Changing a minibinder against a DUF1541 domain-containing protein from Actinomycetes

Target sequence: MTRRLILATAATLGALTLSACSTADEPEQTPATSATHDHESMQHDHAQDGGAPPGGIVEATDATYPVGTDVTVLADHMPGMEGEKGTITGAFDTTAYAVSYTPTDGSDPVVNHKWVVHEELENPGPAPLADGTEVVLTAEHMAGMSGATATIDSSTQETVYMVDIEADGMTMTNHKWAVESELEPAK

Starting binder: DDDDEFFDDESPYDYWMKWLYRRYRRKFGFRNLDEFFDYWLRRPGGQARQVVRYYRRRYRRYRRRRQ

Folding the sequences together gives this model.
Amino acid sequence: MTRRLILATAATLGALTLSACSTADEPEQTPATSATHDHESMQHDHAQDGGAPPGGIVEATDATYPVGTDVTVLADHMPGMEGEKGTITGAFDTTAYAVSYTPTDGSDPVVNHKWVVHEELENPGPAPLADGTEVVLTAEHMAGMSGATATIDSSTQETVYMVDIEADGMTMTNHKWAVESELEPAK
Amino acid sequence: DDDDEFFDDESPYDYWMKWLYRRYRRKFGFRNLDEFFDYWLRRPGGQARQVVRYYRRRYRRYRRRRQ
């Protein structure tokens, strides 16, 4: 299970998947043009992007931080996050939950993960869910989260944001999630 | 270093942690992930500290499989 950084990819321009076998009679040279997987694919690029908002989520009206606003992140969801610059990429009217769950890959439990939103739960019924409610997660913020059974630890109905976070030459896009009290205006 | 391969996962948290390790290794001269985790675990913190504990446990399991 060591790495599989190589990924499938390249066959895009004509590689095997696009240039699979070769050609007709005439000249066919077989290029060694097979698809090229390169080592630069040390990781796949989706990991830096939190992706689109979940289906069914409602955009906030009159959000304190409209899309495009620069903020300072006050949250410490990940080490080194507090104090970094952010730019709002989405603002939503939903319930955010802190959850505890055992990842589907059998890793040790994750305790008090902030945040998942109501639309990232399977069949949750009406919001807000009470503390202690068991749910199934559909989000994949961390490996093994989607499909995991989780317990609601707490909830808040602040405006919830997706944020691009920029730190020392790195940008993580569409980070899910920050609640309004975890942000302040950029200085 | 072989420790960079530990973060070869596909989630946003793995992406952040890998970047943070590379940055802090360059800045503080950590020799390995154990030193990086020890740095963060000596600091006060809420969820960030729990995330570091989670990754430290995964790292210890990862090392055992490679022995």
């Amino acid at each position: 299970m060591t790495r599989r950084l190589i990924l499938a990819t390249a066959a895009t321009l004509g590689a095997l998947t696009l240039s699979a076998c070769s050609t007709a009679d005439e000249p066919e040279q077989t290029p060694a043009t097979s698809a090229t997987h390169d080592h630069e694919s040390m990781q796949h690029d989706h990991a830096q992007d939190g992706g689109a908002p979940p289906g069914g989520i409602v955009e906030a009206t009159d959000a304190t931080y409209p899309v495009g606003t620069d903020v300072t992140v006050l949250a410490d969801h990940m080490p080194g996050m507090e104090g970094e610059k952010g730019t709002i990429t989405g603002a939503f009217d939903t319930t955010a939950y802190a959850v505890s769950y055992t990842p589907t890959d059998g890793s040790d439990p994750v305790v008090n993960h902030k945040w998942v939103v109501h639309e990232e739960l399977e069949n949750p019924g009406p919001a807000p869910l009470a503390d202690g409610t068991e749910v199934v997660l559909t989000a994949e913020h961390m490996a093994g989260m989607s499909g995991a059974t989780a317990t609601i630890d707490s909830s808040t109905q602040e405006t919830v944001y997706m944020v691009d976070i920029e730190a020392d030459g790195m940008t993580m896009t569409n980070h899910k999630w920050a609640v309004e009290s975890e942000l302040e205006p950029a200085k | 270093d072989d420790d960079d391969e530990f973060f070869d996962d596909e989630s946003p948290y793995d992406y952040w942690m890998k970047w943070l390790y590379r940055r802090y290794r360059r800045k503080f001269g950590f020799r390995n992930l154990d030193e990086f985790f020890d740095y963060w675990l000596r600091r006060p913190g809420g969820q960030a500290r729990q995330v570091v504990r989670y990754y430290r446990r995964r790292y210890r399991r990862y090392r055992r499989r490679r022995q």

Every structure and outcome here is a computer model's prediction, and none was measured in a laboratory.

Problem 1. How do Glu10Pro, Trp19Leu and Tyr54Trp compare with the starting binder?

Solution. The variant ranks higher and becomes the parent, the best design so far. In the binder's third helix, Trp54 keeps tyrosine's contacts with target Ser107, Val110 and Met142 and adds a hydrogen bond to the Asp108 backbone. Leu19, in the first helix, loses most of tryptophan's packing, and loop residue Pro10 makes no lasting contact. The larger ring at 54 plausibly helps, but the binder also repositions, so credit is uncertain.

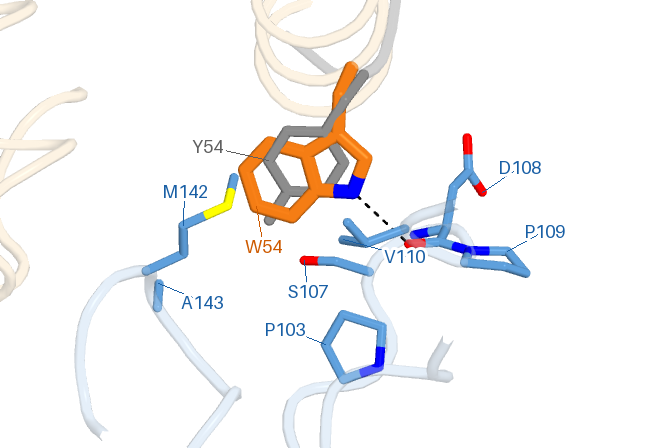
Tyr54Trp near target Ser107, Asp108, Val110 and Met142, with the old side chain gray, the new one orange and target residues blue. Throughout, dashed lines are the polar contacts of just the one model drawn; some don't hold up in repeat predictions, and the text doesn't count them.

Problem 2. What do Asp9Phe, Val51Ala and Arg61Gly do?

Solution. Predicted affinity is lower. Loop residue 9 leaves target Ala143, while position 51 had little contact to lose. Gly61 removes the third helix's salt bridge from that position to target Asp108, a plausible cost.

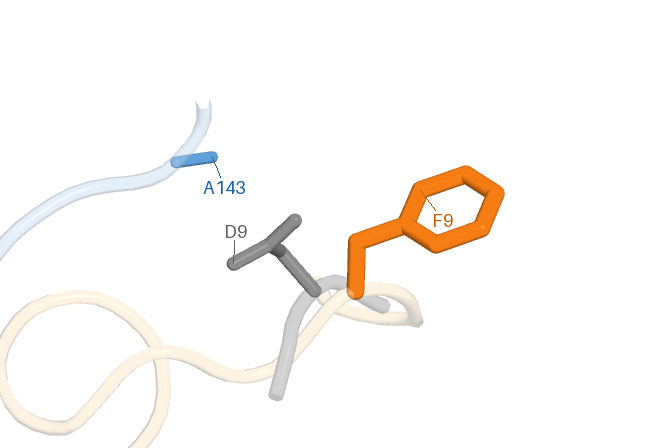
Asp9Phe beside target Ala143.

Problem 3. How does the parent fare with Tyr15Phe, Arg23Gln, Gln47Leu and Arg58Gln?

Solution. The variant scores far below it and cannot be placed reliably. In the parent, binder Gln47 hydrogen-bonds to the target's Lys114 backbone, Arg23 to its Asp168 backbone, and Arg58 pairs with its Asp105. Removing polar groups and charges together may be too costly.

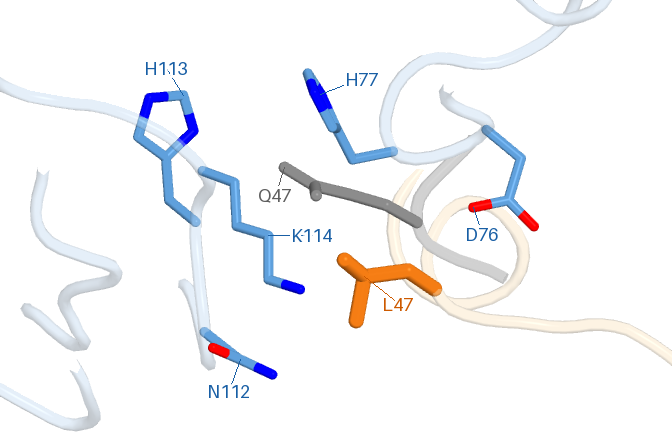
Gln47Leu near target Asp76, His77 and Lys114.

Problem 4. What follows from Leu20Glu, Gly46Ala and Val51Ala?

Solution. The calculation strongly disfavors them. Binder Leu20 lay against target Pro79 and Met170, whereas glutamate only grazes that area, probably because a charge suits the greasy surface poorly. Ala46 keeps its backbone bond to target Asp76, and Ala51 remains marginal.

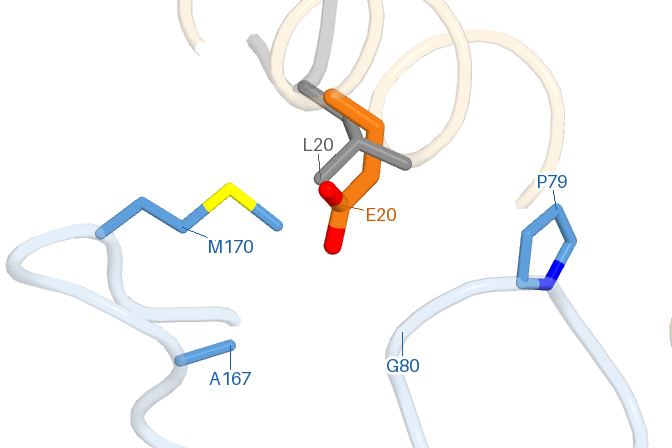
Leu20Glu near target Pro79, Gly80, Ala167 and Met170.

Problem 5. What is the effect of Tyr13Ile, Asp14Met, Trp16Val and Gln47Arg?

Solution. Predicted affinity is much lower. In the first helix, Ile13 loses target His113, and Val16 loses Ala167, Met170 and tryptophan's hydrogen bond to the Pro79 backbone. Smaller side chains seem unable to cover this surface. Arg47 gains hydrogen bonds to target Asn112 but brings positive charge near Lys114.

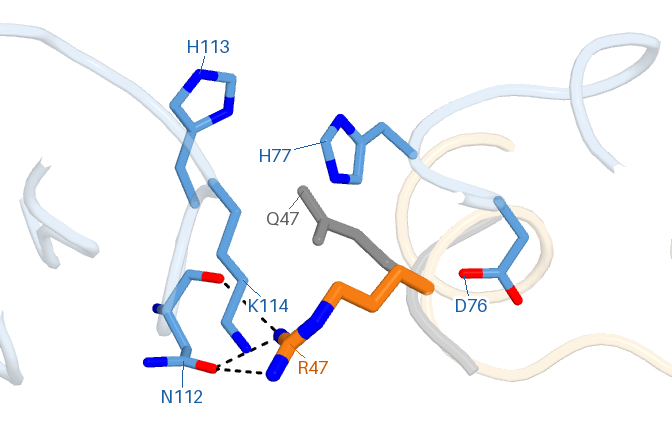
Gln47Arg near target Asp76, Asn112 and Lys114.

Problem 6. Where do Pro10Asn, Tyr13Asn, Trp54Ile and Arg61His leave the design?

Solution. It ranks lower. Binder Asn13 retains target Met78 but no longer lies against His113 or Met142. Ile54 merely brushes target Val110 and Met142, and His61 loses the Asp108 salt bridge. The binder moves, perhaps because it has lost large aromatic anchors.

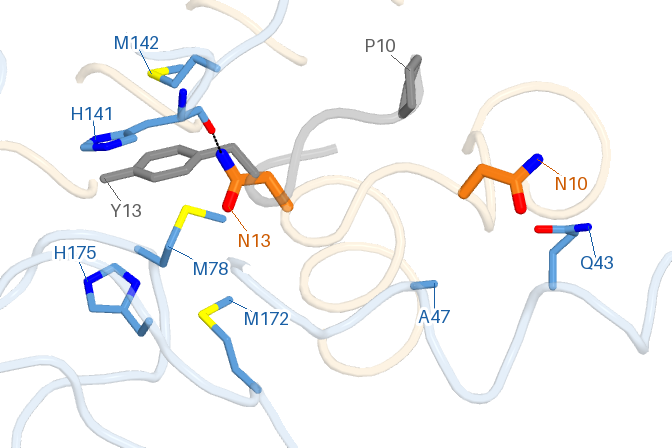
Tyr13Asn and Pro10Asn with target Ala47, Met78, His141 and Met142.

Problem 7. What happens with Asp9Gly, Ser11Asn, Tyr15Gln and Pro44Ala?

Solution. This variant scores above the parent and replaces it. In the loop before the first helix, Asn11 trades serine's bond to the target's Ala143 backbone for broader contact along Glu140, His141 and Met142, which may explain the gain. Gly9 and Ala44 make no lasting contact, and Gln15 only skims target Gln48, so tyrosine seems dispensable there.

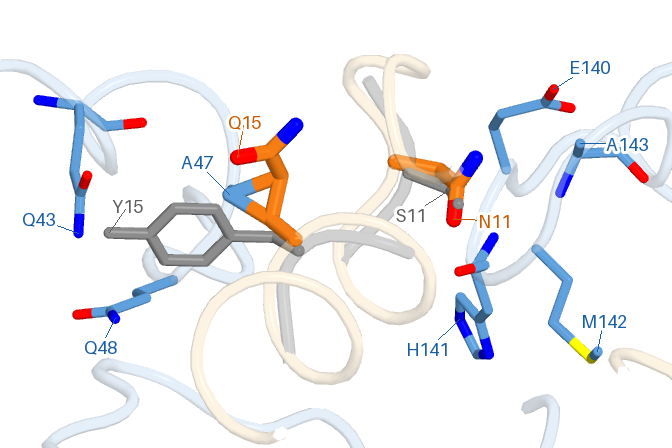
Ser11Asn and Tyr15Gln with target Gln48, Glu140, His141 and Met142.

Problem 8. How does this parent respond to Tyr13Leu, Arg22Gln and Val52His?

Solution. It ranks far lower with them, and sits differently on the target. Leu13 keeps target Met78 and Met142 but loses side-chain packing with His113 and His141, again suggesting that a ring fits better. His52 still meets target Pro79, and position 22 stays out of contact.

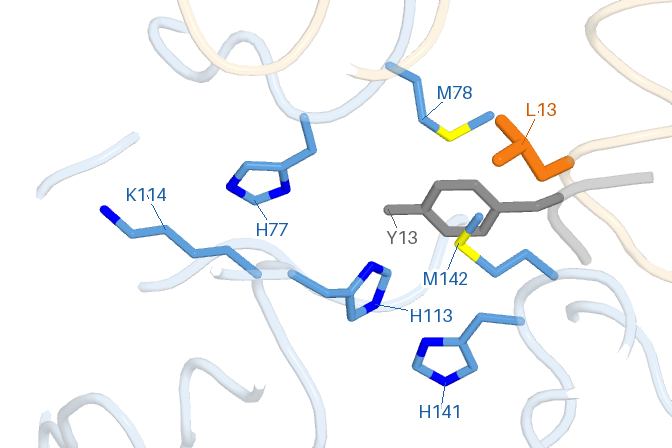
Tyr13Leu near target Met78, His113, His141 and Met142.

Problem 9. What comes of Leu20Pro, Lys27Arg and Ala48Tyr?

Solution. They are expected to hurt badly, and no dependable complex emerges. Proline may disrupt the first helix where Leu20 met target Pro79. Binder Ala48, early in the third helix, lay against target Met78 and Pro79 with a backbone bond to Asp76, probably leaving little room for tyrosine.

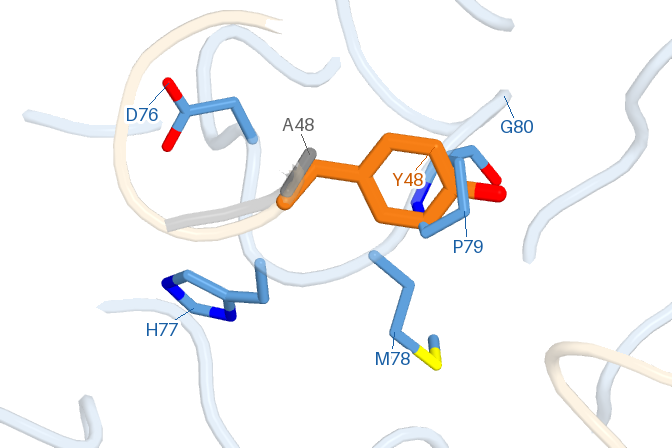
Ala48Tyr laid onto the parent's pose, near target Asp76, Met78 and Pro79.

Problem 10. How do Tyr13Phe, Leu19Ser, Trp54Val and Arg58Pro perform?

Solution. The variant scores well below the parent. Phe13 preserves tyrosine's contacts, so the cause probably lies elsewhere. Ser19 exchanges target Met170 for a hydrogen bond to Gln48, and Val54 retains only Met142. Pro58 loses the links to target Asp105 and Ser107 and may distort the third helix.

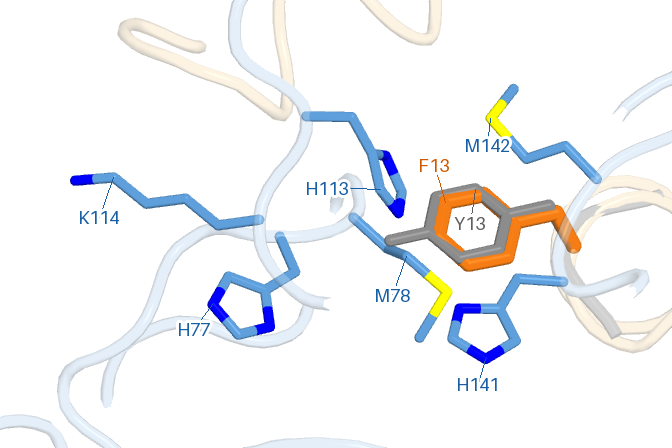
Tyr13Phe near target Met78, His113, His141 and Met142.

Problem 11. What do Leu20Met, Arg57Glu and Arg58Val bring?

Solution. Predicted affinity is far lower. Glu57 replaces a salt bridge to target Asp108 with a nearby like charge, despite bonding to its backbone, and Val58 abandons Asp105. This acidic target loop appears to prefer positive partners. Binder Met20 also trades target Met170 for Gly80, and the binder settles differently.

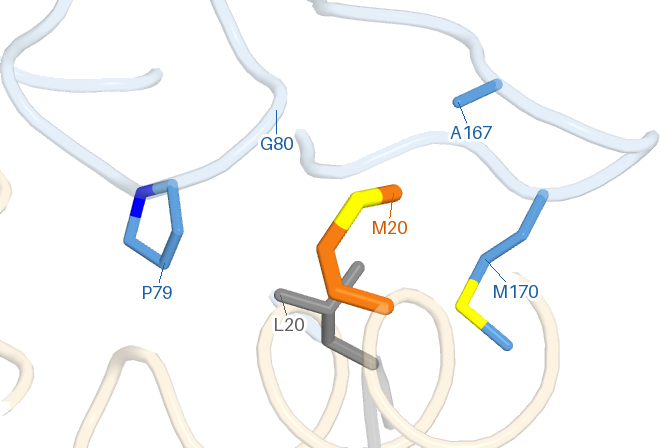
Leu20Met near target Pro79, Gly80 and Met170.

Problem 12. How are Trp16Leu, Tyr24His, Val51Lys and Arg61Met judged?

Solution. The calculation disfavors them. Leu16 still reaches target Met78, Met170 and Met172, but lacks the ring NH to bond with the Pro79 backbone. His24 loses tyrosine's hydrogen bond to target Asp168, and Met61 loses Asp108. Lys51's new bond to target His113 apparently does not compensate.

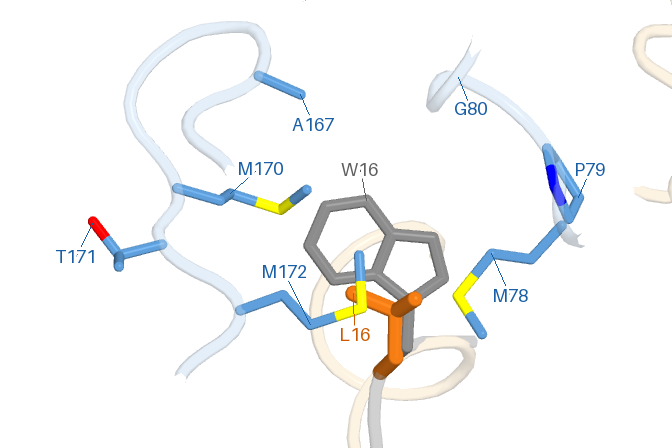
Trp16Leu near target Met78, Pro79, Met170 and Met172.

Problem 13. What results from Gln15Tyr, Leu19Arg and Phe28Tyr?

Solution. The variant ranks lower. Tyr15 regains target Gln48, Arg19 keeps Met170 and bonds to the Gly169 backbone, and Tyr28 makes no lasting contact. These local contacts do not explain the drop, though binder Asn11's loss of target Glu140, His141 and Met142 might.

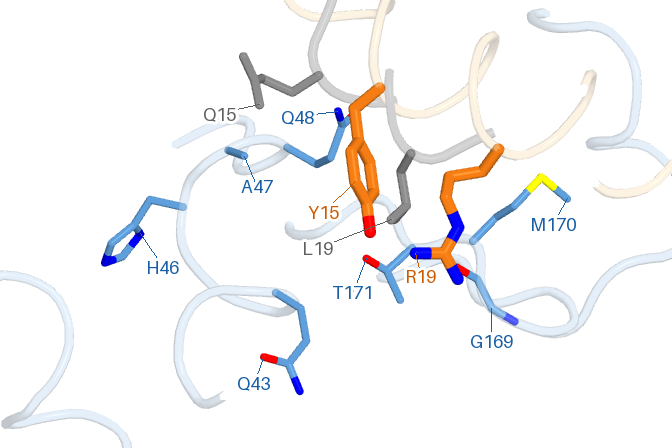
Gln15Tyr and Leu19Arg with target Gln48, Gly169 and Met170.

Problem 14. What about Leu19Phe, Gly46Ala, Ala48Tyr and Val52Trp?

Solution. The design scores far below the parent, with no trustworthy placement. Binder Ala48 and Val52 both rested on target Pro79, so large rings there could prevent a close approach, although the trial isolates neither.

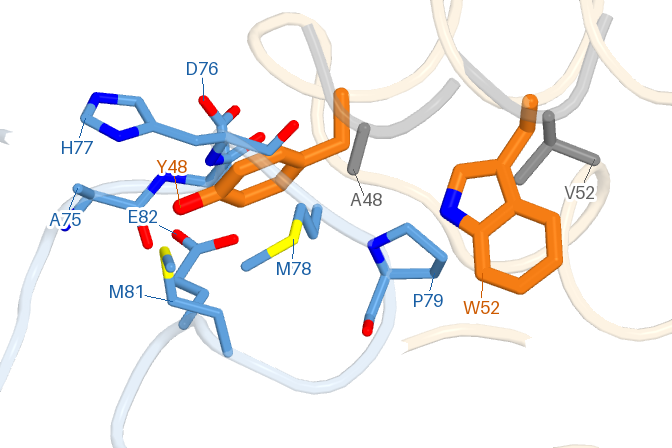
Ala48Tyr and Val52Trp laid onto the parent's pose, near target Asp76, Met78 and Pro79.

Problem 15. How do Leu19Asp, Ala48Gln, Val52Phe and Arg57Lys turn out?

Solution. They are strongly disfavored, and the binder's position is unresolved. Lys57 keeps its positive charge, but Asp19 puts a charge where leucine met target Met170. Binder positions 48 and 52 again grow, consistent with crowding at target Pro79.

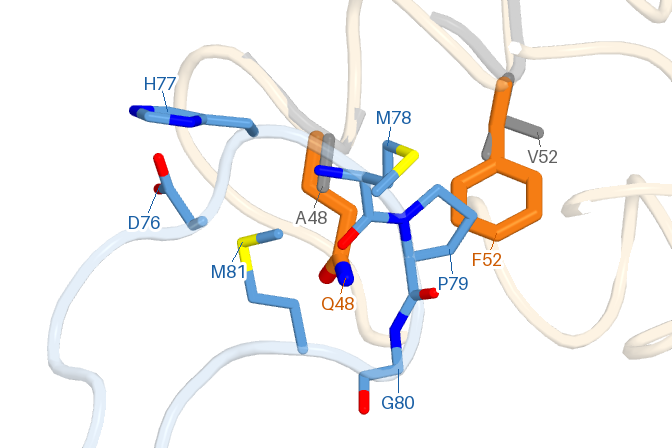
Ala48Gln and Val52Phe laid onto the parent's pose, near target Asp76, Met78 and Pro79.

Problem 16. What do Asn11Lys, Arg22His, Tyr24Arg and Arg61Asn do?

Solution. Predicted affinity is lower. Lys11 and Arg24 form salt bridges with target Glu140 and Asp168, respectively. However, Lys11 leaves target His141, binder Arg23 and Lys27 lose their bonds to Asp168, and Asn61 loses Asp108. The new charge pairs may merely substitute for existing interactions.

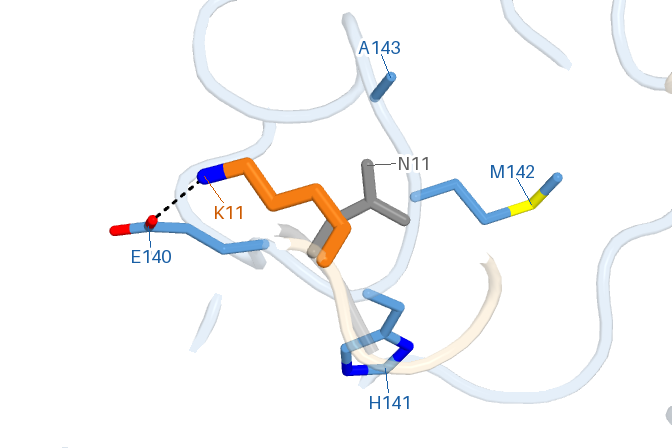
Asn11Lys near target Glu140, His141, Met142 and Ala143.

The best design overall comes from trial 7 and carries Asp9Gly, Glu10Pro, Ser11Asn, Tyr15Gln, Trp19Leu, Pro44Ala and Tyr54Trp. It ranks far higher than the start, with a confidently modelled interface.

Final binder: DDDDEFFDGPNPYDQWMKLLYRRYRRKFGFRNLDEFFDYWLRRAGGQARQVVRWYRRRYRRYRRRRQ

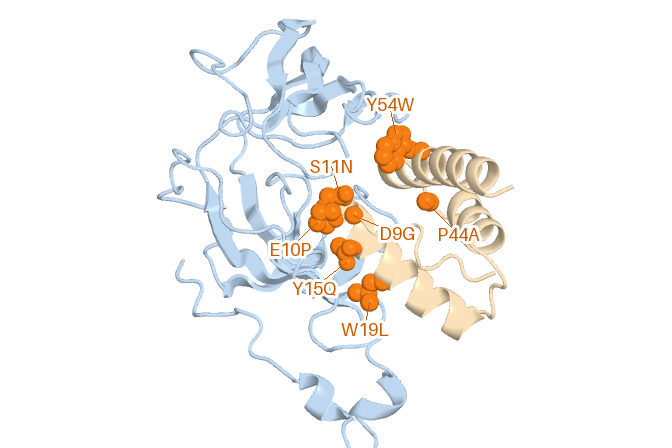
The final complex, with the target pale blue, the binder pale orange and side chains that differ from the start as orange spheres.

Because every trial combined changes, preferences at single positions are inferences. The predictions favor large aromatics at binder positions 13, 16 and 54: Tyr13 against target Met78, His113, His141 and Met142, Trp16 among Met78, Met170 and Met172, and Trp54 against Val110, Met142 and the Asp108 loop. They favor leucine at 20 and small side chains at 48 and 52, all beside target Pro79.

Around this core, they favor Asn11 along target Glu140 to Met142, Gln47 bonding to the His77 and Lys114 backbones, and Arg23, Tyr24 and Lys27 at Asp168. Arginines at 57, 58 and 61 complement target Asp105 and Asp108, and every variant that replaced one ranked lower. The calculations argue against shrinking the aromatic anchors, adding bulk at 48 or 52, putting acids at 19, 20 or 57, and placing proline within the contacting helices.